Redesigning a nanobody against GreA

The target was transcription elongation factor GreA from Propionibacteriaceae: MVEQETVWLTRDAFEKLSNELDHLKTHGRPEVAAKIAAAREEGDLSENGGYHAARDEQGQMEGRIAQLEQMLRTAQVGDAPADPNEVCVGTLVTIAYFDDEDDTETFLLGSREMLALDEEIETHVFSPQSPLGGAVLGAAKGDKVSYKAPNGRNIEVTILDVAPFEG

The starting nanobody, numbered sequentially rather than by an antibody scheme, was: QVQLVESGGGLVQPGGSLRLSCVDSRSIPRILFANWYRQAPGKERELVAALGLKQETSYADSVKGRFTISRDNAKNTVYLQMRDLKPEDTAVYYCNLETAGGDEDGPWGQGTQVTVSS

Co-folded model of the target and the binder:
């Protein structure tokens, strides 16, 4: 049995997506239904471009609603930590490999669904379920943690910086 | 698309030597480990040699002292120098370059066959 991939969201991202879903259901659905009804009253539906456009809009909206419902039903939401230097879902983490300040990397802990369409797509993202992501989760600036590489050897990293990711 | 090309295998007599090469045409900017694995028929793939940051090397016990891993950064090429080859070294040899993240390696190439037979 294949497990569904977990979507990891900040509290803020979850609330934004929830508000979108609520808006689509309470305002979007009635609005597009009204457009369809108005187009029907204008005559022959087979040649009515407004009717077909409204039906296409309805289909796209219902697809988005279904996507949001599925995502929000199963999402894992990270709470903000009490310590602003603690690594959690929604942080940008800078690490040094083997305590070497010339071998550093910055990544977002979470899921790519947290990125807006106009965000930089080259930001590295690691989930809390990945070896690196799991090792850094809950750690603080200055901590050293390690995880197992695919070749079986340990990779040691030092947390150099932790910052909130804001879109 | 990662394009790793292994070469240098072949048929050799016991006690012989071969040098395997692995070229990375993609010019990956950060490599945490360069690895050589091998897989004999009916056996699991095993790590033979690894070269890490700061030139740290490690070898499987069965090849220590006989195999040497190295890298030429100017050519983006990883080598495995094999000496004093034995019949039990017969296998398909694969190179693998690990990057950040540590939870997934890239796709495996076709490998290069090494056969040690008298």
């Amino acid at each position: 049995m294949v497990e569904q991939e977990t979507v990891w969201l900040t509290r803020d991202a979850f609330e934004k997506l929830s508000n979108e879903l609520d808006h689509l259901k309470t305002h979007g659905r009635p609005e597009v239904a009204a457009k369809i009804a108005a187009a029907r009253e204008e005559g022959d539906l087979s040649e009515n471009g407004g009717y077909h456009a409204a039906r296409d809009e309805q289909g796209q909206m219902e697809g988005r609603i279904a996507q949001l419902e599925q995502m929000l039903r199963t999402a894992q939401v990270g709470d903000a930590p009490a310590d602003p230097n603690e690594v959690c879902v929604g942080t940008l983490v800078t690490i040094a490999y083997f305590d070497d300040e010339d071998d550093t990397e910055t990544f977002l802990l979470g899921s790519r669904e947290m990125l807006a369409l106009d965000e930089e797509i080259e930001t590295h993202v690691f989930s809390p379920q990945s070896p690196l992501g799991g090792a850094v989760l809950g750690a603080a600036k200055g901590d050293k943690v390690s995880y197992k590489a695919p070749n079986g050897r340990n990779i040691e990293v030092t947390i150099l910086d932790v910052a909130p990711f804001e879109g | 698309q990662v394009q790793l090309v292994e070469s240098g295998g072949g048929l050799v007599q016991p006690g012989g030597s071969l040098r395997l090469s692995c070229v990375d045409s993609r010019s990956i900017p950060r490599i945490l480990f360069a690895n050589w694995y091998r897989q004999a028929p009916g056996k699991e793939r095993e790590l033979v040699a690894a070269l890490g940051l700061k030139q740290e090397t490690s070898y499987a016990d069965s090849v220590k002292g006989r195999f040497t891993i190295s890298r030429d950064n100017a050519k983006n090429t990883v080598y495995l120098q094999m000496r004093d080859l034995k019949p039990e070294d017969t296998a398909v040899y694969y190179c693998n370059l690990e990057t950040a993240g540590g939870d997934e390696d890239g796709p495996w190439g076709q490998g290069t066959q090494v056969t040690v037979s008298s």

Every structure and every effect on binding described here came from computation, and none was measured.

The first variant combined R30S in CDR1 with G102S and E104D in CDR3, and its predicted interaction with the target was preserved. Neither it nor the starting nanobody could be placed reliably on GreA, so contacts offered no explanation. The starting design remained the reference, the best design so far.

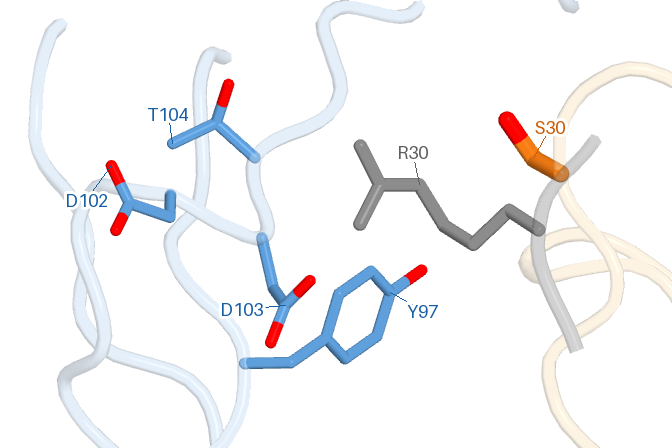
Binder R30S is shown with target Y97, D102, D103 and T104, with the old side chain gray, the new one orange and target residues blue. Only one of the repeated predictions is pictured each time, with dashes for its possible hydrogen bonds; a bond that most other predictions lack is treated as absent in the text.

Applied to this binder, R30T with the CDR3 replacements E104G and D105L was predicted to be detrimental to binding. Three charged side chains went at once, but with the binding arrangement still uncertain, I could not trace the loss to any of them. The reference stayed.

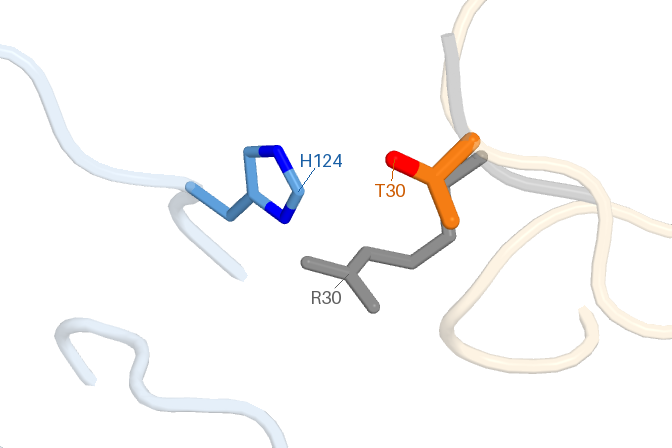
Binder R30T is shown with target H124, with the old binder laid onto the new pose.

Next came F33Q and N35L in CDR1, with D103H in CDR3. My guess, from the prediction, was that they weakened binding. Again there was no trustworthy interface to interpret, and they were dropped.

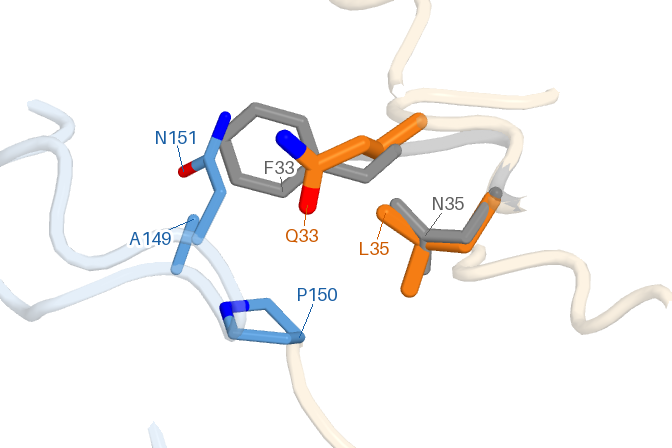
Binder F33Q and N35L are shown with target A149, P150 and N151, with the old binder laid onto the new pose.

Honestly, the I28T variant, changed only in CDR1, looked like an improvement in predicted binding, and it became the reference. The smaller, polar threonine made no consistent contact with GreA, so its own contacts did not explain the gain. The nanobody as a whole, however, now had a credible position on the target.

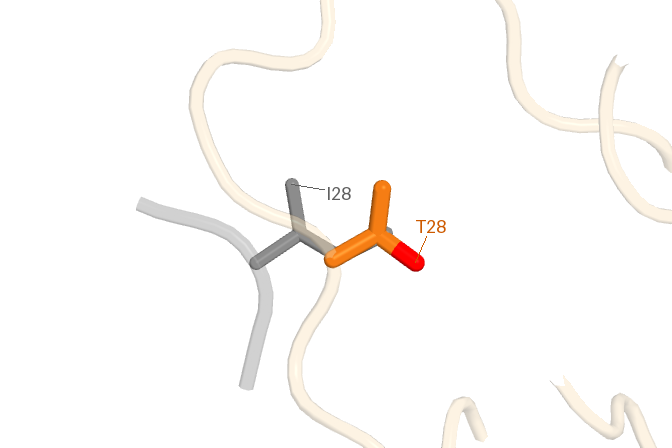
Binder I28T is shown, with no target residue close enough to be drawn.

R30T, together with K54R and Q55R in CDR2, was likely to be highly detrimental to binding relative to the reference. Binder R30 had donated a hydrogen bond to the backbone of target T104, binder K54 had formed a salt bridge with target D100, and binder Q55 had lacked a regular partner. The variant lost its defined placement and was discarded. Removing the R30 bond may have mattered in this setting, but that change was not isolated.

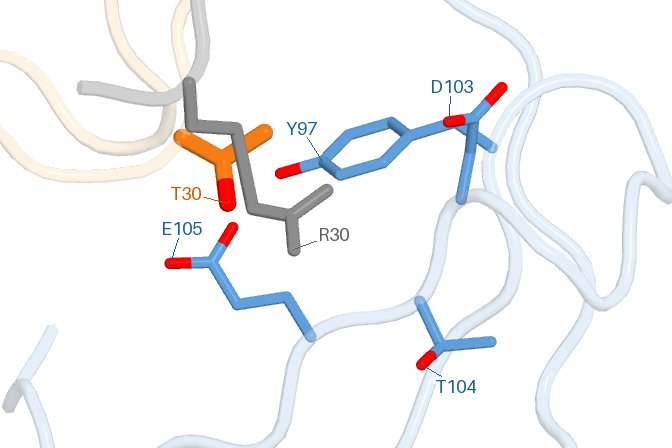
Binder R30T is shown with target Y97, D103, T104 and E105.

Benchmarked against the reference, the variant with E56Y in CDR2 and E104F in CDR3 ranked lower for predicted binding. Binder E56 had made a salt bridge with target R153, while binder E104 had only grazed target P150. With both aromatic, the complex became uncertain. Tyrosine could not supply the negative charge, so I suspected the lost bridge. Neither replacement was kept.

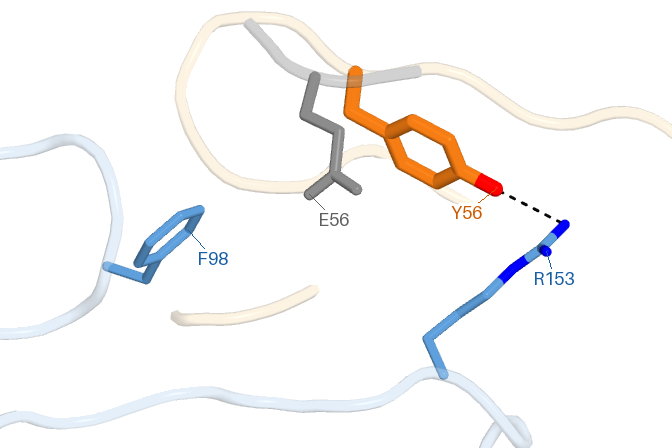
Binder E56Y is shown with target F98 and R153.

In the variant carrying P29G and R30T in CDR1 and G52F in CDR2, the modelled interaction was strengthened, and all three entered the reference. Binder P29 and G52 had had no lasting contacts. Now G29 brushed target E105, H124 and F126, and F52 lay against target F98, R153 and I155. Binder T30 gave up the arginine's bond to target T104, rested on target Y97, and hydrogen-bonded to target E105 through both backbone and side chain.

The whole nanobody shifted. Its L53 met target I155, its Q55 met target F98, and its framework R71 formed a salt bridge with target D103, while its N35 and L47 left target N151. R30T had appeared in two losing variants, so its value probably depended on its company. Perhaps the flexible glycine let CDR1 settle along the target strand while the new ring covered a largely nonpolar patch.

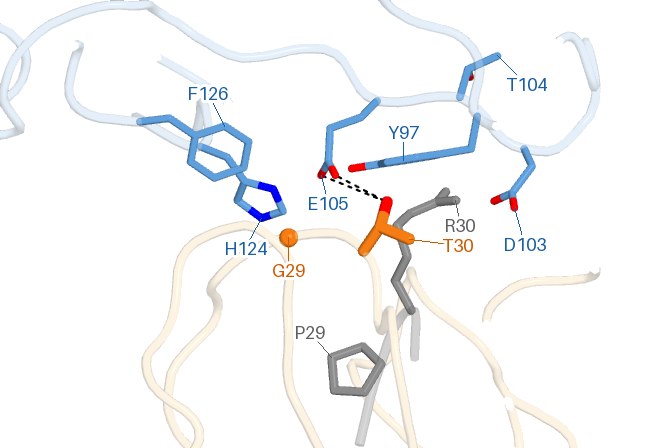
Binder R30T and P29G are shown with target Y97, D103, T104, E105, H124 and F126.

Applied to this binder, T28L, G29A and L32P, all in CDR1, were predicted to be severely detrimental to binding. Binder T28 and G29 had skimmed the surface around target H124 and F126, and binder L32 had nestled against target Y97 and I155. No reliable placement survived, and the reference stood. Proline could have removed that packing and distorted the backbone, although alanine might also have restricted the loop.

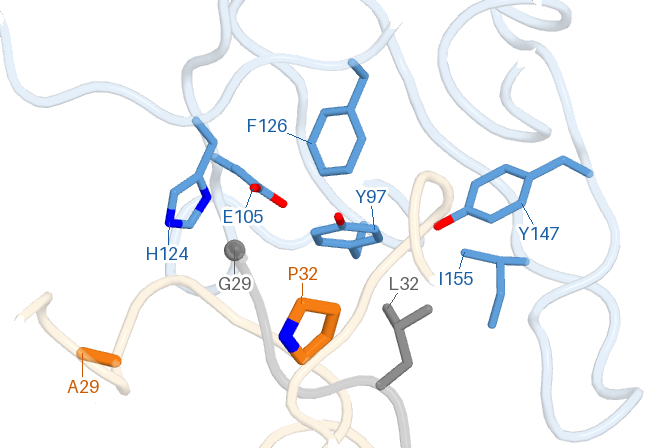
Binder L32P and G29A are shown with target Y97, E105, H124, F126, Y147 and I155.

For G29A and T30S with E98P in CDR3, my guess from the calculation was that binding weakened greatly. The light contacts of binder G29, the hold of T30 on target Y97 and E105, and the contact of E98 with target P150 gave way to an unresolved complex. Serine kept the hydroxyl but lacked threonine's methyl group, and proline may have strained CDR3. This set was dropped too, and G29A, though shared with the previous one, remained only a suspect.

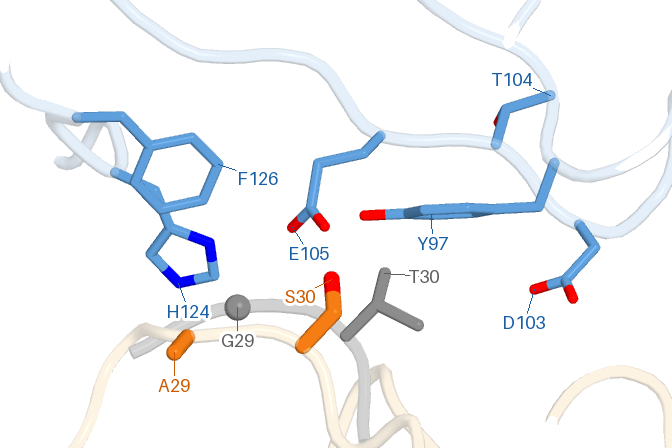
Binder T30S and G29A are shown with target Y97, D103, T104, E105, H124 and F126, with the variant laid onto the earlier pose.

Honestly, the variant with T28I and F33I in CDR1 and F52G in CDR2 looked like a large step backward in predicted binding. Binder F33 had covered target A149, N151 and R153, next to binder F52 on target F98, R153 and I155. Without the two rings, the nanobody had no dependable position. I inferred that one or both anchored it, and the reference retained both.

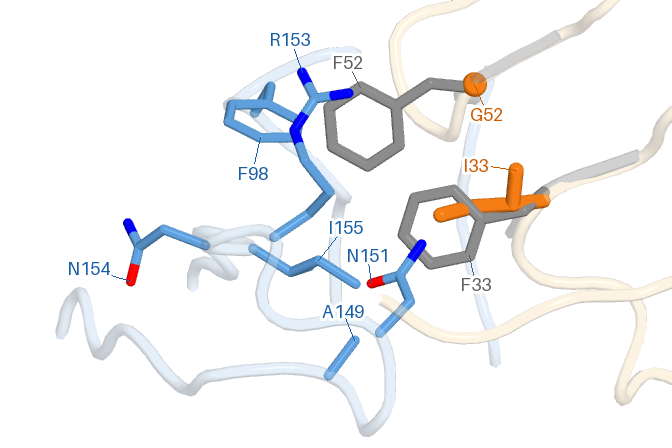
Binder F33I and F52G are shown with target F98, A149, N151, R153, N154 and I155, with the variant laid onto the earlier pose.

Q55R in CDR2 with E98L in CDR3 was likely, relative to the reference, to benefit binding, and both were carried forward. Binder R55 leaned on target F98 as the glutamine had. Binder L98 kept the glutamate's contact with target P150 and added N151, although binder L32 and L53 lost touch with target I155. A nonpolar side chain plausibly suited this proline-containing loop better than a charge did, but the pair shared the credit.

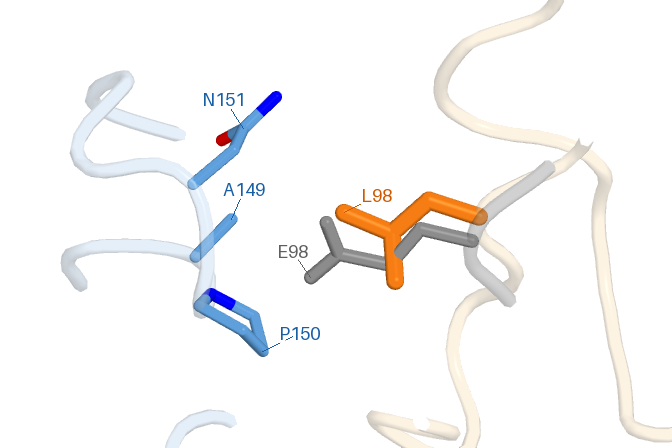
Binder E98L is shown with target A149, P150 and N151.

Benchmarked against that reference, the variant with K54R in CDR2 and L98D in CDR3 ranked about equally for predicted binding and was not adopted. Where binder K54 had paired only with target D100, arginine bridged D100 and D102, lay along target D102 and D103, and made a backbone hydrogen bond to the latter. Binder F33 also gained contact with target A149. Binder D98, however, let go of target P150 and N151. A gain at one loop may have cancelled a loss at the other.

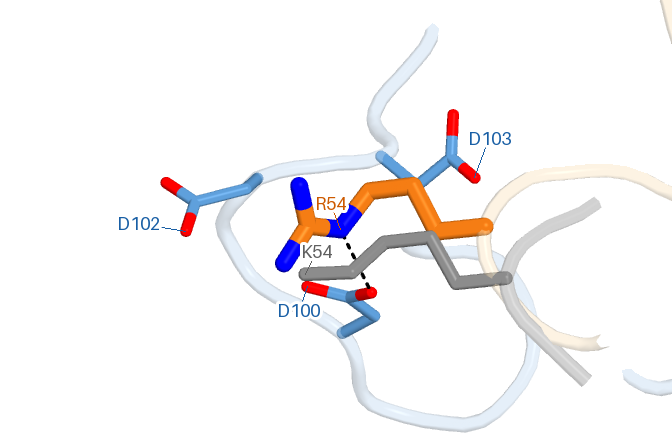
Binder K54R is shown with target D100, D102 and D103.

In the T28I variant, which restored the original CDR1 residue, the computed interaction was essentially preserved. Threonine had just reached target H124, whereas isoleucine sat against both H124 and F126, and binder K54 gained a salt bridge to target D102. Those extra contacts brought no clear advantage, for reasons the structure did not reveal, so T28 stayed.

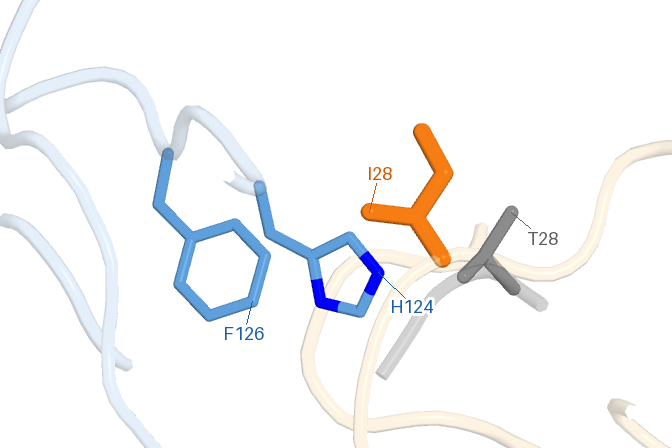
Binder T28I is shown with target H124 and F126.

Applied to this binder, K54R with L98F and D105F in CDR3 was predicted to be beneficial for binding, and this variant became the reference. Binder R54 again added a salt bridge with target D102 to the one with D100. Binder F98 rested on target A149 and P150, where leucine had met P150 and N151, and binder F105 replaced an unengaged aspartate with a ring against target P150 and N151. Elsewhere, binder F33 gained target A149, and binder D103 reached target P131. The contrast with the earlier K54R and L98D variant suggested that the CDR3 rings, as a pair, suited this loop better than aspartates.

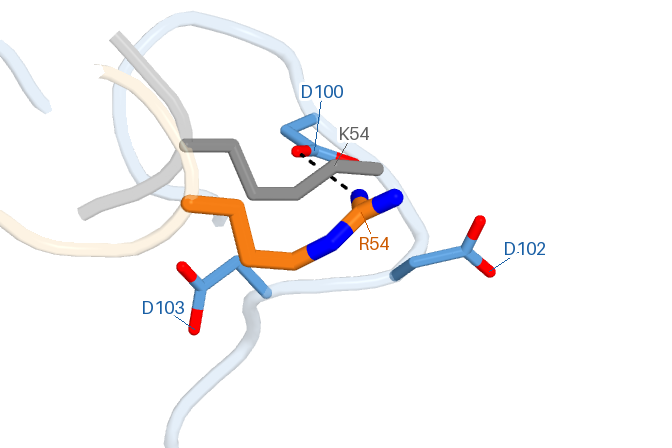
Binder K54R is shown with target D100, D102 and D103.

My guess for G29W in CDR1 with R54H in CDR2, going by the prediction, was that they weakened binding. Tryptophan pressed against target E105, F107, H124 and F126, where glycine had made only glancing contact. Binder T28 and T30 gained hydrogen bonds, but binder A100 lost target F126. Histidine, usually neutral, traded the arginine's salt bridges for hydrogen bonds to target D100 and D103. The lost charge may have outweighed the added packing, or the loop may have needed glycine. The reference was unchanged.

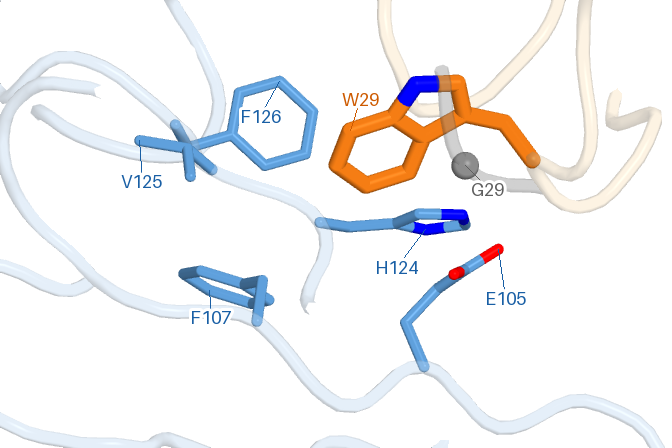
Binder G29W is shown with target E105, F107, H124, V125 and F126.

Honestly, the variant with L32I in CDR1 and F98D and F105L in CDR3 looked like a step backward in modelled binding, and it was set aside. Binder I32 kept target Y97 and added I155. But binder D98 held only target P150, losing A149, and binder L105 lost target N151 and scarcely reached P150. Thinner coverage of that loop seemed the likeliest cause.

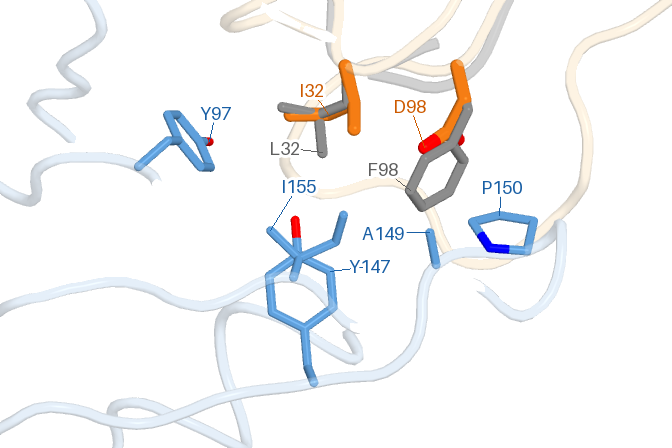
Binder L32I and F98D are shown with target Y97, Y147, A149, P150 and I155.

The best design overall therefore carried I28T, P29G, R30T, G52F, K54R, Q55R, E98F and D105F. It had a confidently modelled interface and ranked far above the start for predicted binding. Its sequence was: QVQLVESGGGLVQPGGSLRLSCVDSRSTGTILFANWYRQAPGKERELVAALFLRRETSYADSVKGRFTISRDNAKNTVYLQMRDLKPEDTAVYYCNLFTAGGDEFGPWGQGTQVTVSS

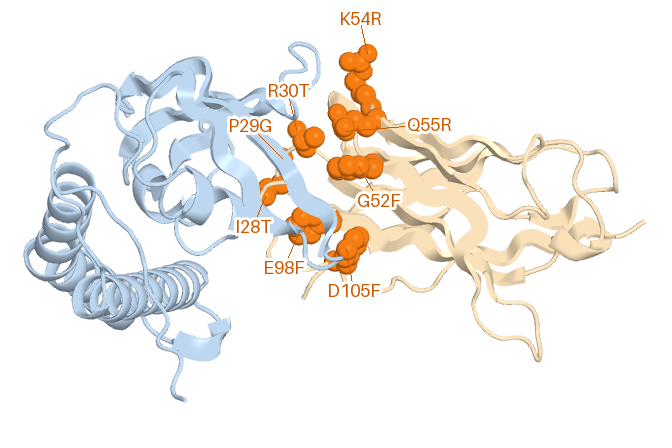
The final complex is shown with the target pale blue, the binder pale orange and the side chains that differ from the start as orange spheres.

What the predictions favored, then, was aromatic coverage of the target's stretch from A149 to R153, supplied by binder F33, F52, F98 and F105. Beside it, binder L32, L53, F52 and R55 together covered target Y97 and F98, which suggested a need for nonpolar or long side chains there. In CDR1, they favored a flexible glycine at 29 followed by a threonine that could both lie against target Y97 and hydrogen-bond to target E105. In CDR3, binder A100 and D103 added contacts with target F126 and P131.

They also favored complementary charges, with binder R54 facing target D100 and D102, binder R71 facing target D103, and binder E56 facing target R153. Binder position 28 accepted threonine or isoleucine once the interface was established. The changes to avoid in the binder appeared to be proline at 32 or 98, aspartate at 98, anything larger than glycine at 29, removal of the aromatic rings, and loss of charge at 54 or 56. Most of those were tried in combination, so the predictions supported these groups of residues more firmly than any single one.